The starting design was a 91-residue minibinder modelled against a homeobox domain-containing protein from the rotifer Rotaria magnacalcarata.

Target sequence: MDYYYTSCEFFTQCATVTLRVYLEITNVEKKLTDEQVQYLHEYYTMNQIPEPIEIDAIAKHWNIDDFDLSNWFFSRYMIDRAVEQRRFEAKRIAA

Starting design: MKISKKTLEYLRRRIKRPLQPILNILEQIASGEIEVSDEELLATLKFFKSILEDFRDKYSPDSYYYRQYSKTIRYIDKLIKDVEKEMEEEQ

Predicted complex (target, then binder):
């Protein structure tokens, strides 16, 4: 079984949109090193919605476009909310 | 059924750069690059509104960022109402 194909069967009712949100994340990540990507994921666990000054500081340190970082955090948060919404719906139905 | 070019141009003029992922996805829907039903479009717009509200609520109501998110939310609301009206008129 293809992992991608199987995963699509369990996505929310807006699976195509959810996939496009993942693409917004990966479009930023392809501009970054693996260490930078790991840093962003760890940062996100501590602070899901960083202030603009926090984003600006990271962007300046890495010499990258701060709008790319803003888009990454925004899209990453969208994924969490889509997953959260799916778990809530599944729990309501099972009850 | 689809997002009209007129509506998309309206959103393009109002959505600020930090919210580009929302605009990108709406443009892909409008162009046909991704195909969604009217119900999926409505669910997507309501989801985007909920996300924008979460970001807006991190800021003081007196702040520039709160006001910018609020403007975007109003435009998304208008689009939601337009889609709901079109779906009702088809019945």
């Amino acid at each position: 079984m293809d992992y991608y194909y199987t995963s699509c069967e369990f996505f929310t009712q807006c699976a195509t949109v959810t996939l496009r949100v993942y693409l917004e994340i990966t479009n930023v990540e392809k501009k970054l090193t693996d260490e930078q990507v790991q840093y962003l994921h760890e940062y996100y666990t501590m602070n899901q919605i960083p202030e603009p000054i926090e984003i600006d500081a990271i962007a300046k340190h890495w010499n990258i476009d701060d709008f790319d970082l803003s888009n990454w955090f925004f899209s990453r948060y969208m994924i969490d909310r889509a997953v959260e919404q799916r778990r809530f719906e599944a729990k309501r139905i099972a009850a | 059924m689809k997002i009209s070019k007129k509506t998309l141009e309206y959103l393009r003029r109002r959505i600020k750069r930090p919210l580009q992922p929302i605009l990108n996805i709406l443009e892909q829907i409008a162009s046909g690059e991704i195909e969604v039903s009217d119900e999926e479009l409505l669910a997507t717009l309501k989801f985007f509104k909920s996300i924008l509200e979460d970001f807006r609520d991190k800021y003081s109501p007196d702040s520039y960022y709160y006001r910018q998110y609020s403007k975007t939310i109003r435009y998304i609301d208008k689009l939601i109402k337009d889609v709901e009206k079109e779906m009702e008129e088809e019945q």

The binder lay against the target mainly through its second and third helices. Helix 2 and the following loop met target R20, V21 and E24, while helix 3 ran along target F74, Y77, M78 and R81. All structures and effects on binding described here were computed by a predictive model, not measured.

Trial 1 combined V36F and F48W, for a large predicted loss. Binder loop residue 36 went from grazing target V17 to resting on Q13 and V17, and the tryptophan kept the old contact with target M78. However, binder F47 lost M78 and I25 lost target V21, so the added bulk may have displaced neighbors.

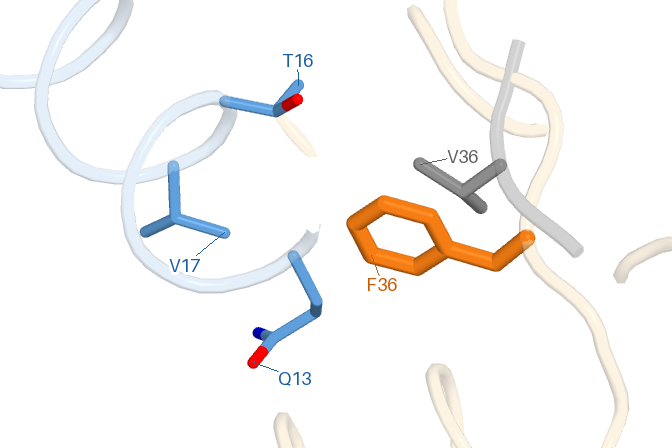
V36F beside target Q13, T16 and V17, with the old side chain gray, the new one orange and target residues blue. Throughout, dashed lines are the polar contacts of just the one model drawn; the text goes by what most predictions agree on, which may be fewer bonds.

In trial 2, F47Y with L52Y was computed to be strongly unfavorable. Both sit in binder helix 3. Y47 hydrogen-bonded to the backbone of target M78 but gave up packing against R81, while Y52 lost the leucine's contact with target F74. The hydroxyl groups may have been awkward additions to a largely nonpolar patch.

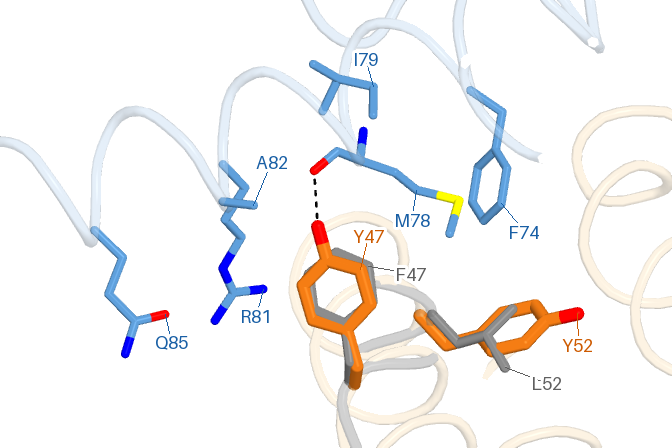
F47Y and L52Y with target F74, M78, R81 and A82.

Trial 3 introduced P18L and F47D, and the modelled interface deteriorated sharply. Binder loop residue 18 left target F67 and only brushed S70 and N71. The short, charged aspartate lost the ring's contacts with target M78, R81 and A82, which probably contributed.

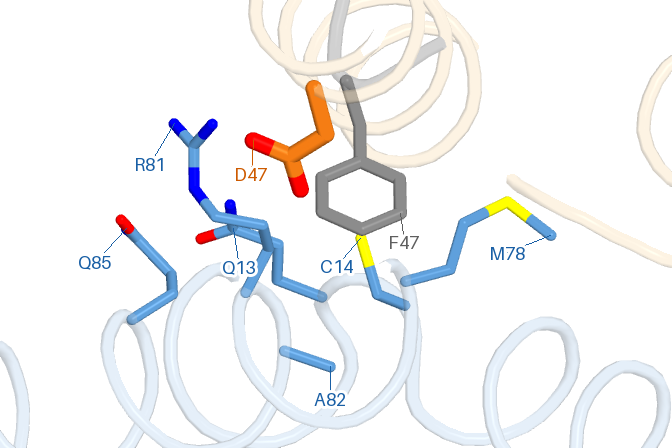
F47D with target Q13, M78, R81 and A82.

E40D and F55L, in trial 4, were predicted to impair binding. Binder residue 40 was marginal before and after, skimming target Q13. Farther along helix 3, leucine retained target I49 and F74 but missed Y77, which the longer aromatic side chain had reached.

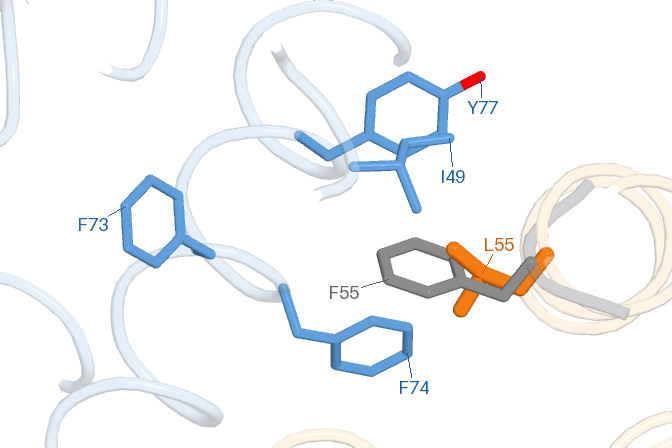
F55L among target I49, F73, F74 and Y77.

Trial 5 paired I34R with E40Y and gave a large predicted loss. Y40 settled against target Q13, but binder loop residue 34 kept only target T16 and lost R20. Bringing a positive charge near that arginine may have been costly.

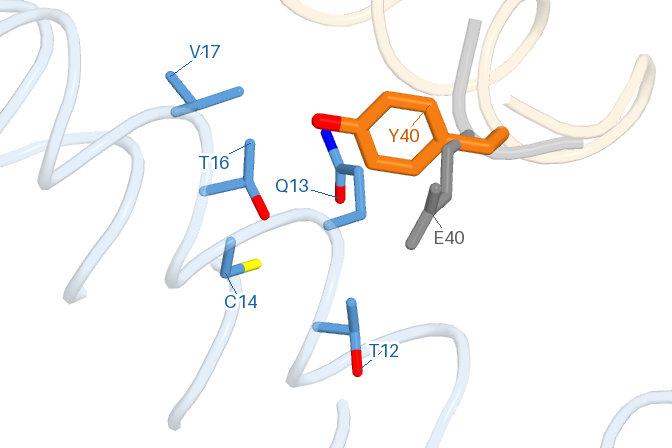
E40Y near target Q13, C14 and V17.

For trial 6, F48M and L52F were predicted to impair binding severely. These helix 3 positions kept their respective partners, target M78 and F74. Elsewhere, binder I22 lost target F74 and N24 lost its hydrogen bond to target E24, suggesting that reshaping helix 3 disturbed helix 2.

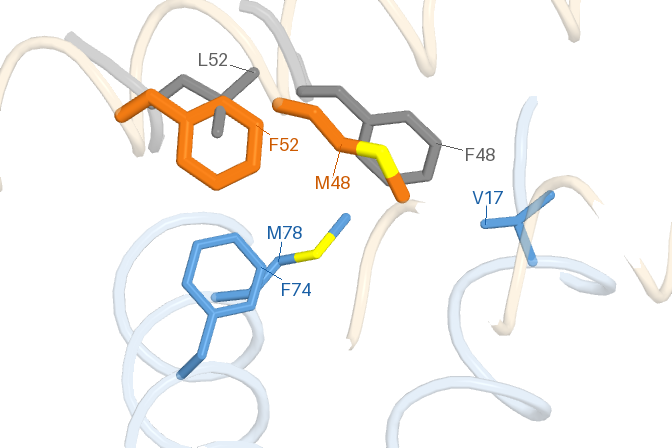
F48M and L52F with target V17, F74 and M78.

Trial 7 made I51V and F55Y, and the modelled interface improved. The smaller valine still touched target F74, Y77, M78 and R81, and the tyrosine preserved contacts with target I49, F74 and Y77. Nearby, binder S50 gained hydrogen bonds to target R81, and D54 formed a salt bridge with it. Helix 3 may have seated more snugly, though neither substitution can be credited alone. Both were carried forward in the running best.

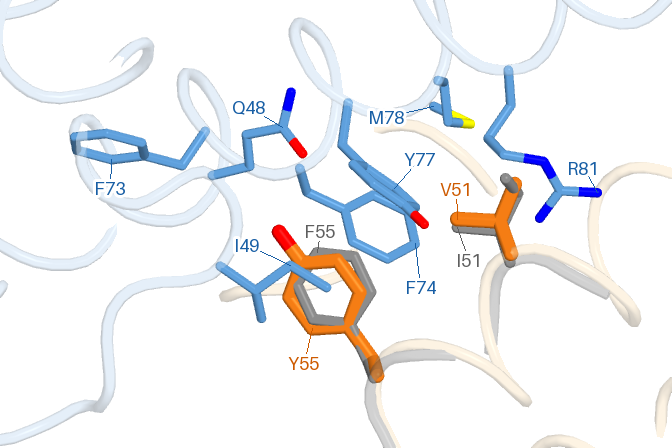
I51V and F55Y with target I49, F74, Y77, M78 and R81.

With P21R and Y65M in trial 8 came a large predicted loss. Methionine in binder helix 4 still touched target P52. The arginine, early in helix 2, formed a salt bridge with target E24 but lost the proline's contact with N71, and binder N24 let go of target E24. The new charge pair apparently came at the expense of existing contacts.

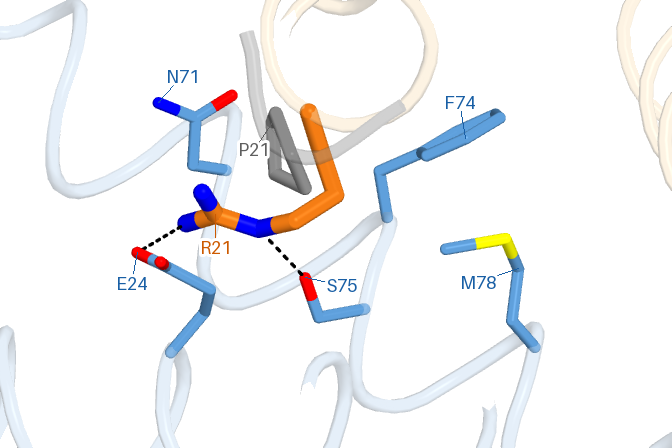
P21R with target E24, N71 and F74.

Trial 9, Q28E with I34L, was computed to be favorable. Glutamine in binder helix 2 had hydrogen-bonded to target R20, whereas glutamate lay against it and formed a salt bridge, as binder E33 lost its own. L34 kept target T16 and R20, and binder T44 gained target F10. An acid well placed beside the arginine is a plausible explanation, although the leucine may also have mattered. Both substitutions joined the running best.

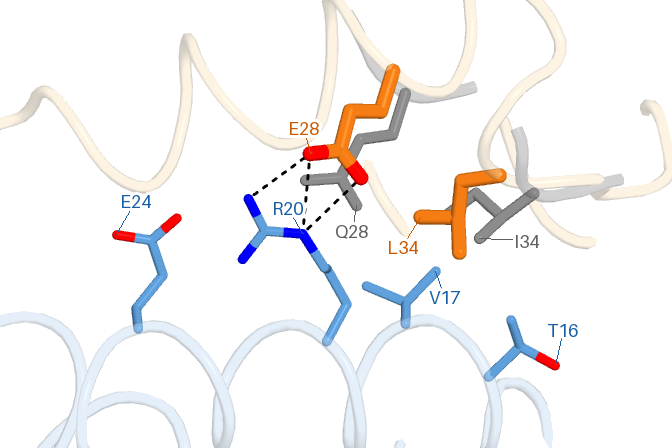
Q28E and I34L with target T16, V17, R20 and E24.

Trial 10 tested L19I and F47D, which were predicted to impair binding. Binder loop residue 19 went from resting on target F74 to scarcely reaching it. F47 in the running best touched target F10, M78, R81 and A82, and aspartate retained only R81. Both substitutions thus gave up nonpolar contact.

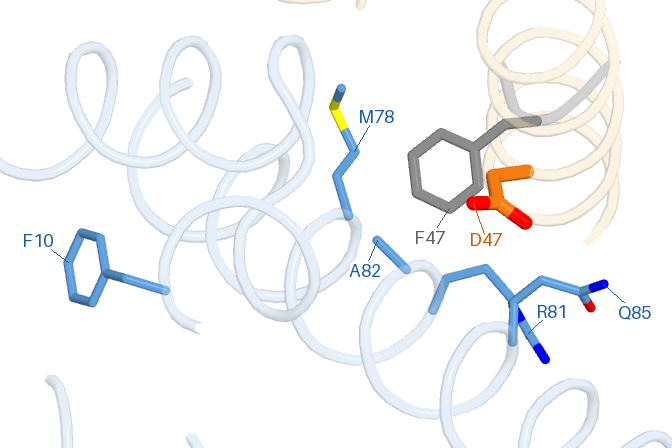
F47D with target F10, M78, R81 and A82.

In trial 11, L34I and F47N produced a predicted loss. Restoring isoleucine left the contacts with target T16 and R20 intact, but asparagine kept only target A82. Even without a charge, a small polar side chain seemed a poor replacement for the ring.

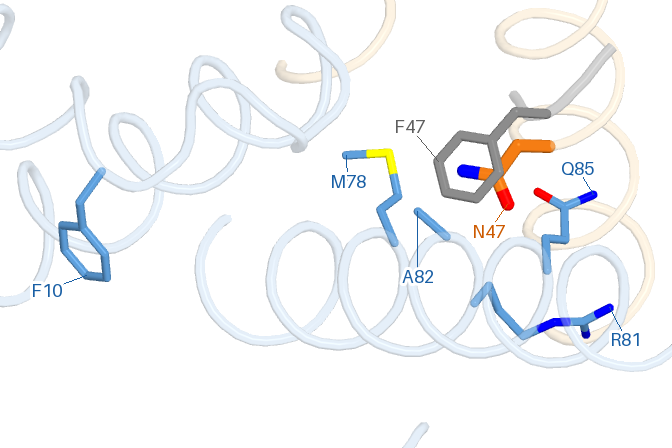
F47N with target F10, M78, R81 and A82.

E40Q and L52N followed in trial 12 and were computed to be unfavorable. Binder residue 40 traded contact with target C14 for packing against Q13 and a hydrogen bond to its backbone. N52 hardly reached target F74, whose ring probably suited the nonpolar leucine better.

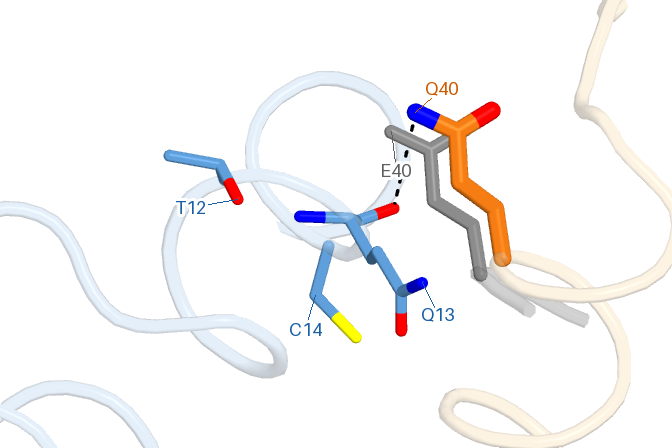
E40Q beside target T12, Q13 and C14.

Trial 13 brought S4N and V51I, and the modelled interface deteriorated. Binder loop residue 4 had no stable target contact in either form. Isoleucine touched the same target residues as valine, but binder S50 lost its backbone hydrogen bond to target R81. This hints that the smaller valine allowed a closer approach, though an indirect effect of S4N remains possible.

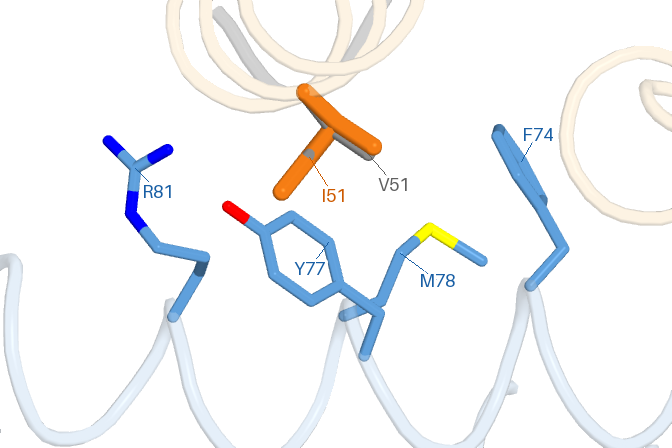
V51I among target F74, Y77, M78 and R81.

I22W and I25V, both in binder helix 2, made up trial 14 and were computed to be highly unfavorable. Tryptophan stayed on target F74, but valine lost the isoleucine's packing against target R20 and V21. Binder L19 also lost target F74, and N24 its hydrogen bond to target E24. Enlarging one side chain while shortening the other may have unsettled the helix.

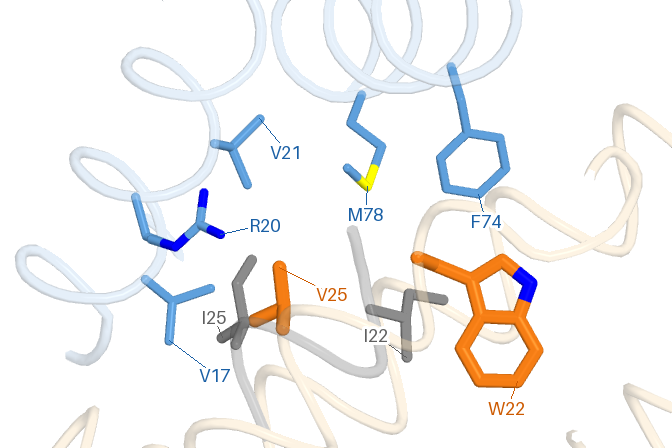
I22W and I25V with target V17, R20, V21 and F74.

Trial 15 combined P21H and Y55D, for a large predicted loss. The proline had touched target E24, N71 and F74, and the tyrosine target I49, F74 and Y77. The variant could not be placed on the target with confidence, so its contacts offer no explanation, though both substitutions replaced partners of F74.

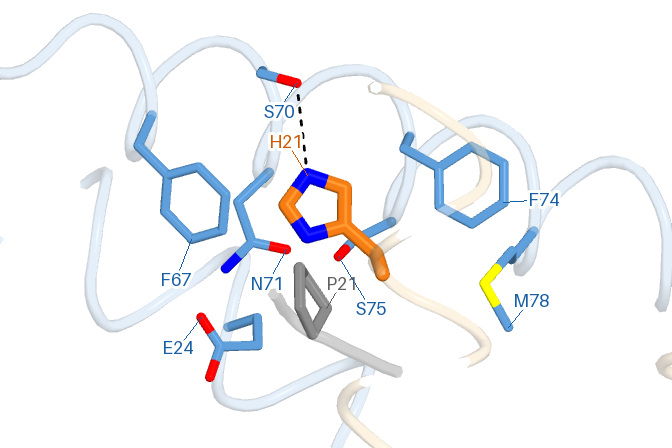
P21H with target E24, N71 and F74.

In trial 16, K16M and F47L were predicted to impair binding. Residue 16, in binder helix 1, lost a glancing contact with target F67. Leucine held target R81 and A82 but missed F10 and M78, suggesting that being nonpolar was not enough to fill this site.

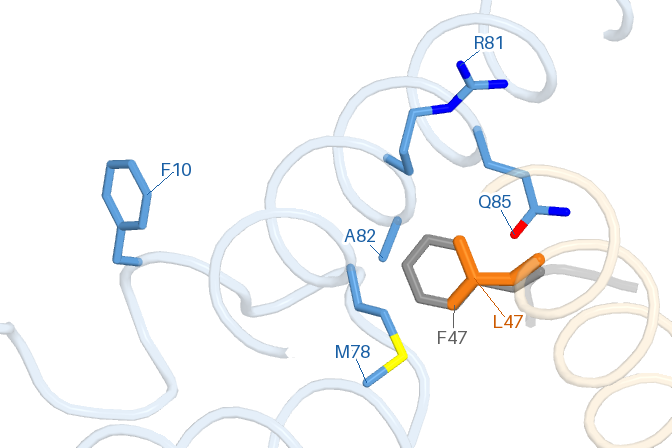
F47L with target F10, M78, R81 and A82.

Trial 17 made E39T and Y55I, and the modelled interface deteriorated markedly. Binder residue 39 had no stable target contact before or after, and isoleucine kept the tyrosine's partners, target I49, F74 and Y77. Binder S50 lost its backbone hydrogen bond to target R81 and T44 lost target F10. A flat ring at 55 may seat helix 3 better, but the contacts do not fully explain the size of the effect.

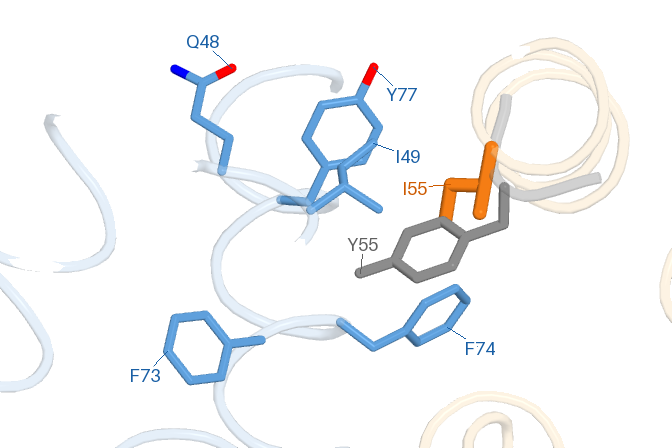
Y55I among target I49, F73, F74 and Y77.

The best design overall was that of trial 9, carrying Q28E, I34L, I51V and F55Y. Its interface was modelled with confidence, and it was predicted to bind better than the starting design.

Final design: MKISKKTLEYLRRRIKRPLQPILNILEEIASGELEVSDEELLATLKFFKSVLEDYRDKYSPDSYYYRQYSKTIRYIDKLIKDVEKEMEEEQ

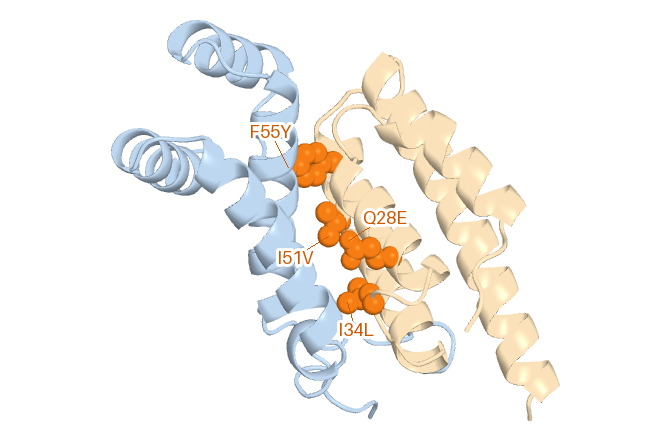
The final complex, with the target pale blue, the binder pale orange and side chains that differ from the start as orange spheres.

For this target, the predictions favor close nonpolar packing around F74, Y77 and M78. On the binder, that means phenylalanine at 47, reaching target F10, M78, R81 and A82, a compact valine at 51, and an aromatic ring at 55, tyrosine in the best design. Binder L19, P21, I22 and L52 surround target F74, F48 covers M78, and I25 rests on R20 and V21. The favored polar contacts serve the target's charged residues: binder E28 pairs with R20, with L34 packed alongside, S50 and D54 engage R81, and N24 hydrogen-bonds to E24.

The predictions argue against replacing binder F47 or P21, losing the ring at 55, adding bulk at 22, 48 or 52, making 52 polar, or putting a positive charge near target R20. Because substitutions came in pairs, these preferences are inferences, best supported at positions that were varied repeatedly. A new hydrogen bond or salt bridge was generally not enough for a predicted gain when existing packing was lost.